An arginine near the end of a strand, its positive charge set among greasy side chains, marks the site on this target, a YybH family protein from an unclassified Paraflavitalea. All structures and binding effects here are a model's educated guesses, not measurements.

Target: MLDTKKLEQAFGQGARSRKAEAAHRGFAGAVAALETFYYAFNNRDIDAMHDVWDEVDQIQLNNPVGGIIRGREEVMALYTRIFYGHARVWVELSDIFYYASEEMVVFAGTEHGAFTREGITIPLKIRTTRLFTYRDHHPHQWVQVHHHGSIDDADVLQRYQAAVL

Starting 68-residue minibinder: SRLRLFLSPSAPSEEDREEIEELLIFFFEHAASMSGEEREEMIDELEDRFEEYGIEDFEEYFLIMMAI

The predicted pose of the binder on its target:
Amino acid sequence: MLDTKKLEQAFGQGARSRKAEAAHRGFAGAVAALETFYYAFNNRDIDAMHDVWDEVDQIQLNNPVGGIIRGREEVMALYTRIFYGHARVWVELSDIFYYASEEMVVFAGTEHGAFTREGITIPLKIRTTRLFTYRDHHPHQWVQVHHHGSIDDADVLQRYQAAVL
Amino acid sequence: SRLRLFLSPSAPSEEDREEIEELLIFFFEHAASMSGEEREEMIDELEDRFEEYGIEDFEEYFLIMMAI
């Protein structure tokens, strides 16, 4: 019963807010919510970030450095610290596959980007899964309930070891 | 605070930045497979290197990784 396909779009620094479209039931609304997340992150729009995540305490963020953050307060505090911090950061999700039902869509792909602070630049390449559900109460919209990111780039480790050892 | 003093006097050299970048990349690539104790030890080492090079707000580099 799952619709499973590749999404032809990528969402990065050109992502726009599609909050009104995210209110629509159906897959297109879930895609609008996904794009709105990347708009919010790349533009450091904390109000949009508040809107794209569900309001419930069971939302969860599994970060690529081994941590798990649960609950809306903790997740929003993290984004607030980042958005008002000194680092410049951007991310783009591409090579996206999805697994969709009427009430839940899982987007899985590769997240690329970089962040820079005080002349230190870290490239980002994260295998990323984002889960959206349709909130069937007012305000009705697709919202993110779960994110998982991981780094497994043995090629980078191998190149580092070859360069420094 | 001491952070303001460190931000005033100098920026790290290009070589210092490159070394820190390599250490951070190495840490981020292995952090999920480390125990909590191993991660804390590596973080302490990175913090010492940041202090050695006069780079402040070490914590902010980890905050970015915690959200992506």

Each variant makes swaps in the baseline, the best binder so far.

## Positions 63 and 64

Problem: The starting binder cannot be placed reliably, so its contacts are unknown. What does Leu63Asp + Ile64Val do in helix 4?

Solution: The pair is predicted to stabilize the complex and becomes the baseline. Asp63 lies against target Leu78 and forms a salt bridge with Arg81, while Val64 nestles among target Ile82, Val89 and Phe115. A charge pair beside a hydrophobic contact probably anchors the helix.

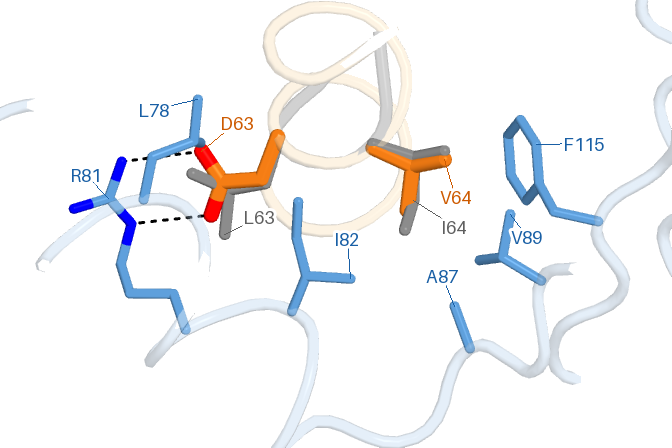
Leu63Asp + Ile64Val near target Arg81, Ile82 and Phe115, with old side chains gray, new ones orange and target residues blue. Only one of the repeated predictions is pictured each time, with dashes for its possible hydrogen bonds; some don't hold up in repeat predictions, and the text doesn't count them.

## Positions 32 and 60

Problem: Ala32 in helix 2 grazes target Pro64 through Gly66. Glu60 in helix 4 hydrogen-bonds to the target backbone at His86 and Ala87 and pairs with Arg117. How does Ala32Ser + Glu60Asp fare?

Solution: This variant is predicted to destabilize the complex severely and is dropped. No dependable arrangement emerges. Aspartate, one carbon shorter, may span the loop and arginine less well.

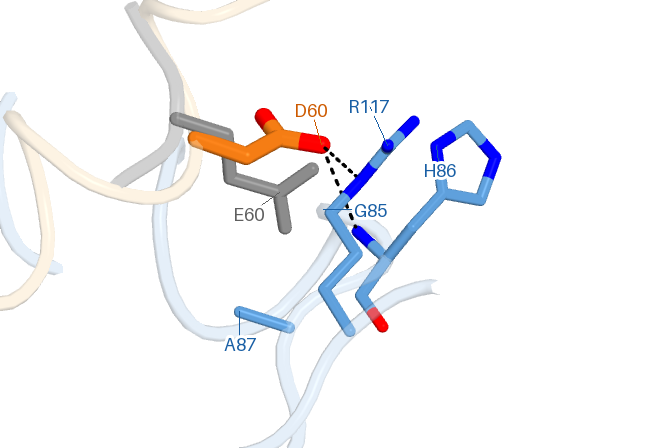
Glu60Asp beside target His86, Ala87 and Arg117.

## Positions 23 and 65

Problem: Leu23 in helix 2 touches target Val164, and Met65 in helix 4 meets target Val65, Phe115 and Leu124. What follows from Leu23Ile + Met65Gln?

Solution: Strong destabilization is predicted, so the baseline stays. The binder's placement becomes uncertain, perhaps because polar glutamine suits that greasy patch poorly.

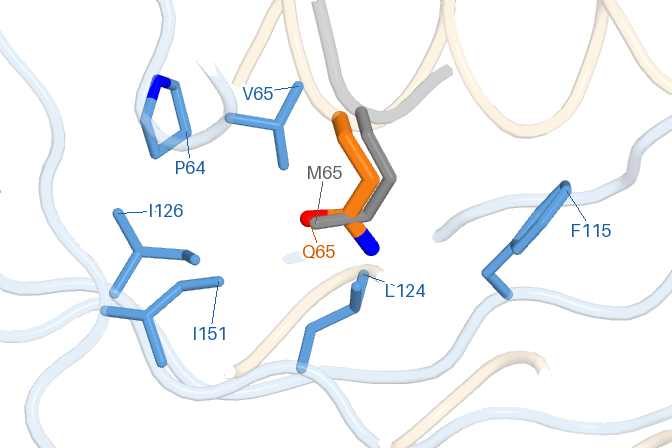
Met65Gln near target Val65, Phe115 and Leu124.

## Positions 21 and 68

Problem: Glu21 in helix 2 lies along target Ile120 through Ile122, and the terminal Ile68 touches target Leu124 and Ile126. What about Glu21Gln + Ile68Leu?

Solution: The swaps are predicted to stabilize the complex and are kept. Hydrogen bonds to target Thr121 and His147 persist, and Leu68 also reaches target Phe41 and Pro64. Binder Phe28 gains packing too, suggesting a better-filled hydrophobic surface.

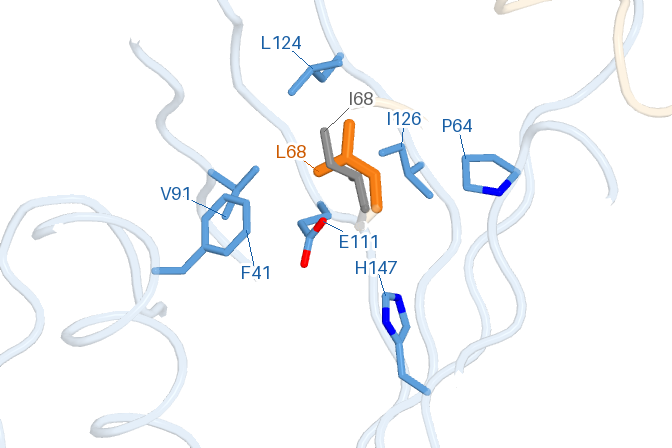
Ile68Leu among target Phe41, Pro64, Leu124 and Ile126.

## Positions 28 and 32

Problem: In helix 2, Phe28 covers target Pro64, Val65, Ile122, Leu124 and Ile151, while Ala32 makes only glancing contact. What does Phe28Met + Ala32Ser do?

Solution: Predicted to stabilize the complex, this variant becomes the baseline. Met28 retains only Leu124 and Ile151, but Ser32 hydrogen-bonds to the backbone of target Ile151, and binder Ser33 meets target Asp153. Flexible methionine may let the helix settle toward that loop.

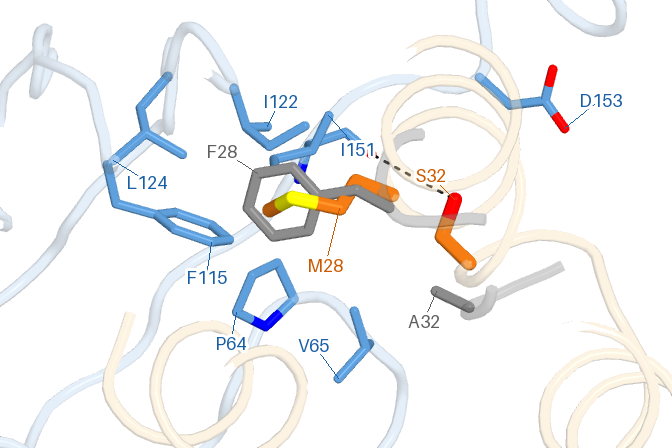
Phe28Met + Ala32Ser near target Leu124, Ile151 and Asp153.

## Positions 57 and 63

Problem: The binder's loop residue Asp57 pairs with target Arg117, and Asp63 with target Arg81. How does Asp57Gln + Asp63Tyr fare?

Solution: It is predicted to destabilize the complex greatly and is discarded. The binder has no reliable position. Both charges are removed, and the one facing Arg81 may matter more.

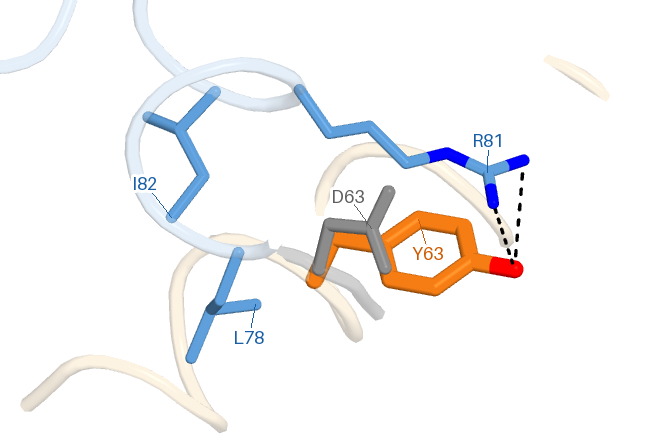
Asp63Tyr beside target Leu78, Arg81 and Ile82.

## Positions 27 and 65

Problem: Binder Phe27, in helix 2, and Met65 both rest on target Val65, with Met65 also touching Phe115. What comes of Phe27Leu + Met65Leu?

Solution: The prediction is sharp destabilization, and the baseline holds. No trustworthy placement remains. Leucine is also hydrophobic, so shape and reach probably matter at one or both positions.

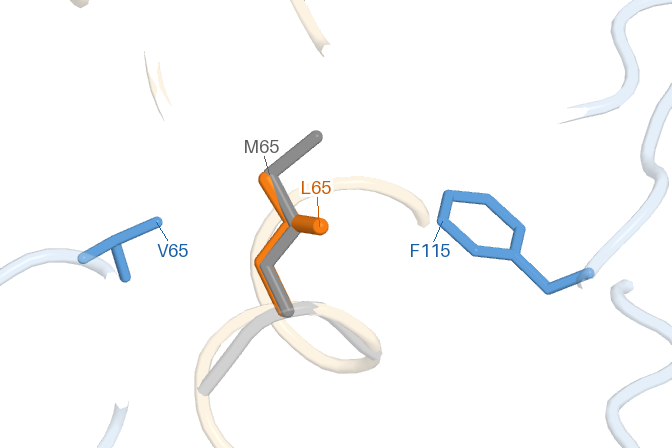
Met65Leu beside target Val65 and Phe115.

## Positions 29 and 64

Problem: Glu29 in helix 2 brushes target Ile151 through Asp153, and Val64 sits among target Ile82, Val89 and Phe115. What does Glu29Gly + Val64Leu change?

Solution: The pair is predicted to destabilize the complex strongly and is dropped. Leu64 keeps the same partners, but binder Ser33 loses target Asp153 and binder Phe62 loses target Val65. Glycine may loosen helix 2, or the larger leucine may displace helix 4.

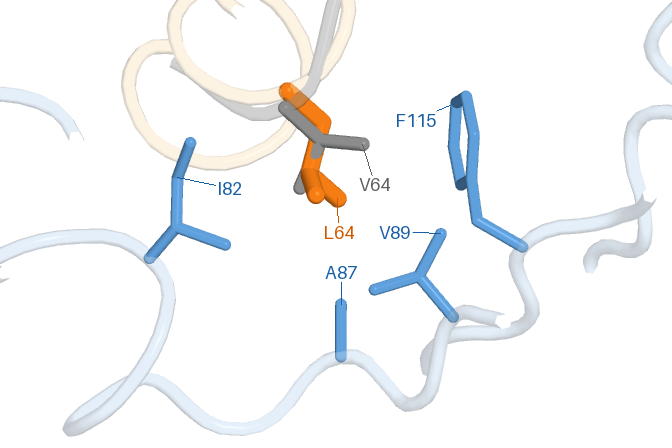
Val64Leu among target Ile82, Val89 and Phe115.

## Positions 27 and 56

Problem: Phe27 touches target Val65. The binder's loop residue Glu56 bonds through its backbone to target Arg117, near the like-charged Glu118. What about Phe27Met + Glu56Arg?

Solution: Heavy destabilization is predicted, so neither swap stays. Arg56 preserves the backbone bond, but Met27 makes no lasting contact, and packing on target Asp153 and Ile120 thins. Losing the aromatic ring is a plausible cause.

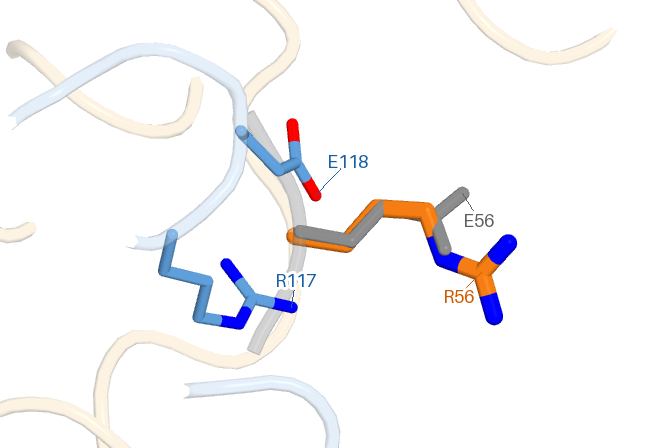
Glu56Arg beside target Arg117 and Glu118.

## Positions 60 and 61

Problem: Glu60 links target Gly85 through Ala87 with Arg117. Its neighbor Tyr61 touches target Phe115, Arg117 and Ile120 and hydrogen-bonds to the Arg117 backbone. How does Glu60Asp + Tyr61Phe fare?

Solution: It is predicted to destabilize the complex and is set aside. Asp60 keeps its polar bonds but packs less, while Phe61 retains only Phe115. Both the shorter acid and the missing hydroxyl could contribute.

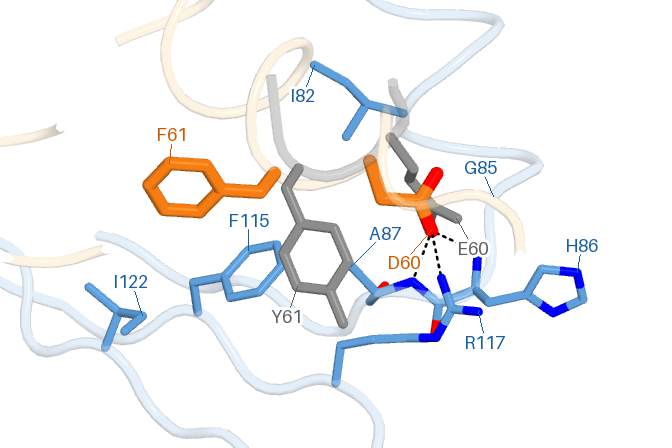
Glu60Asp + Tyr61Phe near target His86, Phe115 and Arg117.

## Positions 14 and 57

Problem: Glu14 in helix 2 has no regular target partner, while Asp57 forms a salt bridge with target Arg117. What does Glu14Asp + Asp57Gly do?

Solution: This variant is predicted to stabilize the complex and becomes the baseline. Asp14 remains unengaged, and Gly57 only skims Arg117. The contacts do not explain the gain, though glycine may ease the loop's turn.

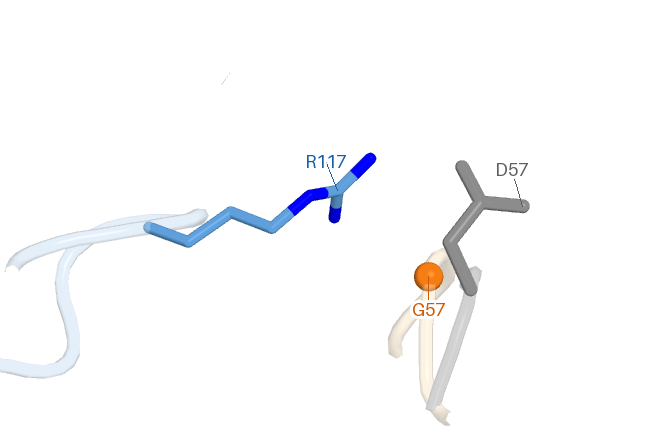
Asp57Gly beside target Arg117.

## Positions 33 and 60

Problem: Ser33 in helix 2 hydrogen-bonds to target Asp153, and Glu60 holds the target's His86 loop and Arg117. What follows from Ser33Gly + Glu60Asp?

Solution: The swaps are predicted to destabilize the complex and are not kept. Gly33 loses contact, and Asp60 retains just the His86 backbone bond and the salt bridge. Shorter reach at either position may be responsible.

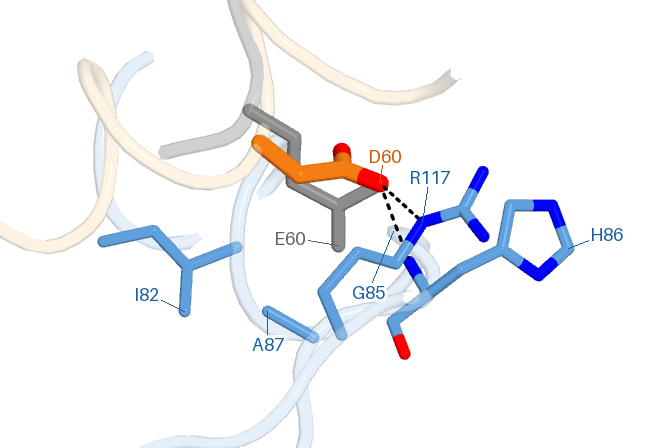
Glu60Asp near target Gly85, His86, Ala87 and Arg117.

## Positions 30 and 56

Problem: His30 in helix 2 hydrogen-bonds to target Asp153 and touches Asp155, while the Glu56 backbone bonds to target Arg117. What about His30Thr + Glu56Asp?

Solution: Predicted stability is essentially unchanged, so the baseline stands. Thr30 touches target Val156 instead, and Asp56 adds a salt bridge with Arg117. Gains may offset the bonds lost at Asp153.

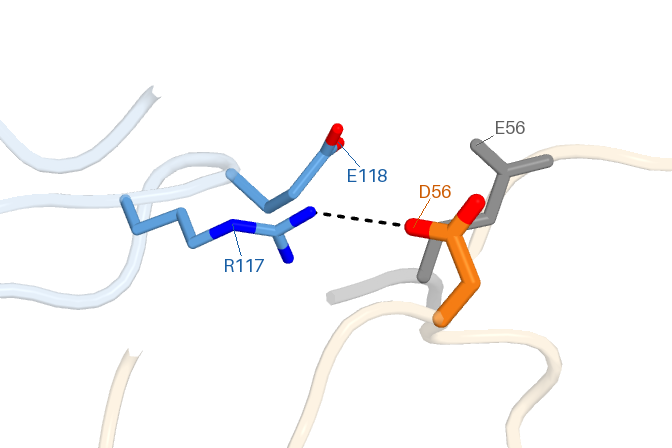
Glu56Asp beside target Arg117 and Glu118.

## Positions 29 and 51

Problem: Glu29 skims target Ile151 through Asp153, and Glu51 in helix 3 has no consistent target contact. How does Glu29Asn + Glu51Asp fare?

Solution: Destabilization is predicted, and the variant is dropped. Asn29 still only grazes the target, while binder His30 loses Asp155 and binder Ser33 its bond to Asp153. Both new residues favor helices less than glutamate, which may be the cost.

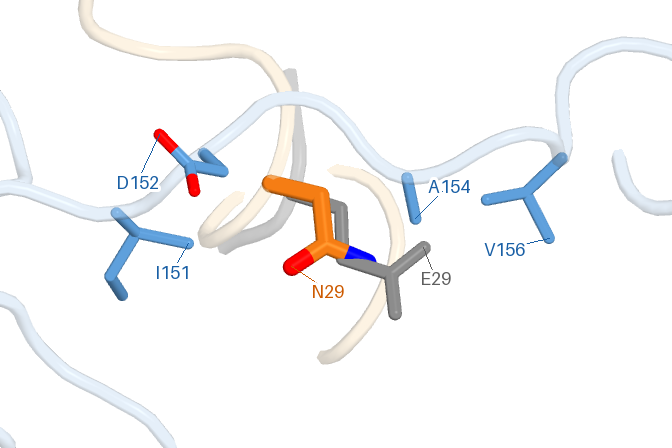
Glu29Asn near target Ile151, Asp152 and Val156.

## Positions 28 and 57

Problem: Met28 rests on target Leu124 and Ile151, and Gly57 brushes target Arg117. What does Met28Tyr + Gly57Ala do?

Solution: It is predicted to destabilize the complex greatly and is discarded. Tyr28 adds target Ile126 and Ala57 presses on Arg117, yet that arginine loses its bond to binder Glu56 and its packing with Glu60. Added bulk at either position may disturb the fit.

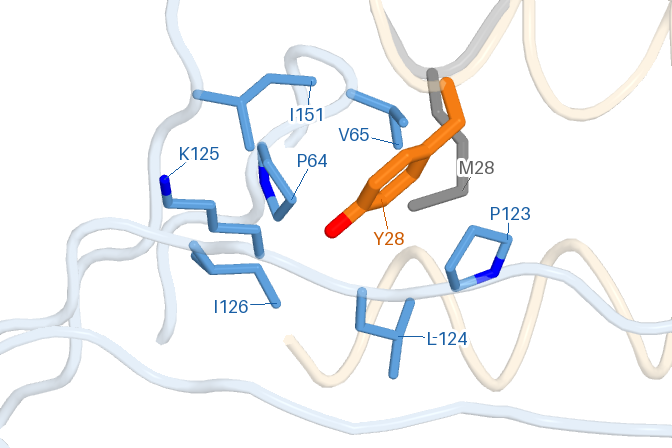
Met28Tyr among target Leu124, Ile126 and Ile151.

## Positions 29 and 60

Problem: Glu29 lightly touches the target's Asp153 loop, while Glu60 engages target Gly85 through Ala87 and Arg117. What comes of Glu29Gln + Glu60Gly?

Solution: The baseline remains, as strong destabilization is predicted. Gln29 hydrogen-bonds to Asp153, but binder His30 loses its contacts there, and Gly60 holds nothing steadily. Removing the Glu60 side chain is probably the main cost.

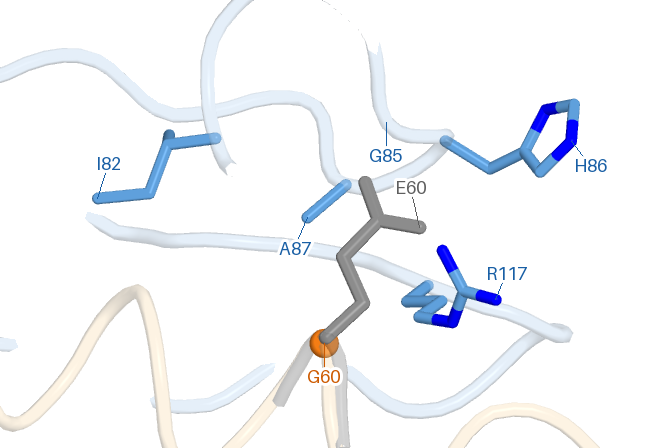
Glu60Gly beside target His86, Ala87 and Arg117.

## Positions 20 and 56

Problem: Ile20 in helix 2 leans on target Ile120, and the Glu56 backbone bonds to target Arg117. How does Ile20Ala + Glu56Asp fare?

Solution: The pair is predicted to stabilize the complex and is kept. Ala20 scarcely reaches Ile120, and Asp56 preserves the backbone bond. Binder Glu60 trades target Ala87 for another hydrogen bond to His86. A subtle repositioning may help, but the contacts give no clear explanation.

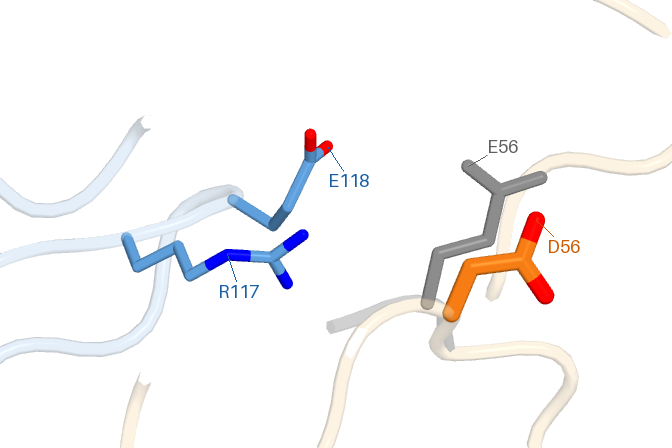
Glu56Asp near target Arg117 and Glu118.

## What this target wants

The best design carries Glu14Asp + Ile20Ala + Glu21Gln + Phe28Met + Ala32Ser + Glu56Asp + Asp57Gly + Leu63Asp + Ile64Val + Ile68Leu, and its predicted complex is far more stable than the starting one.

Final binder: SRLRLFLSPSAPSDEDREEAQELLIFFMEHASSMSGEEREEMIDELEDRFEEYGIDGFEEYFDVMMAL

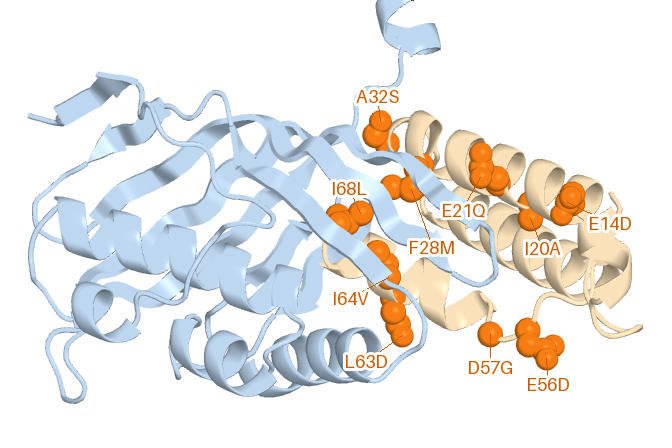
The final complex, with the target pale blue, the binder pale orange and changed side chains as orange spheres.

Because swaps come in pairs, preferences at single positions are inferences. In binder helix 4, the predictions favor a long acid at 60 for target His86 and Arg117, tyrosine at 61 for the Arg117 backbone, and aspartate at 63 for target Arg81. Compact Val64, flexible Met65 and the terminal Leu68 cover the target's hydrophobic surface around Phe115 and Leu124.

In helix 2, they favor glutamine at 21 along target Thr121, an aromatic ring at 27 against target Val65, methionine at 28, and small polar serines at 32 and 33 near the target's Asp153 loop. Glycine suits loop position 57.

The predictions argue against shortening Glu60, replacing Phe27, Asp63 or Met65, adding bulk at 28, 57 or 64, and putting helix-weakening residues at 29.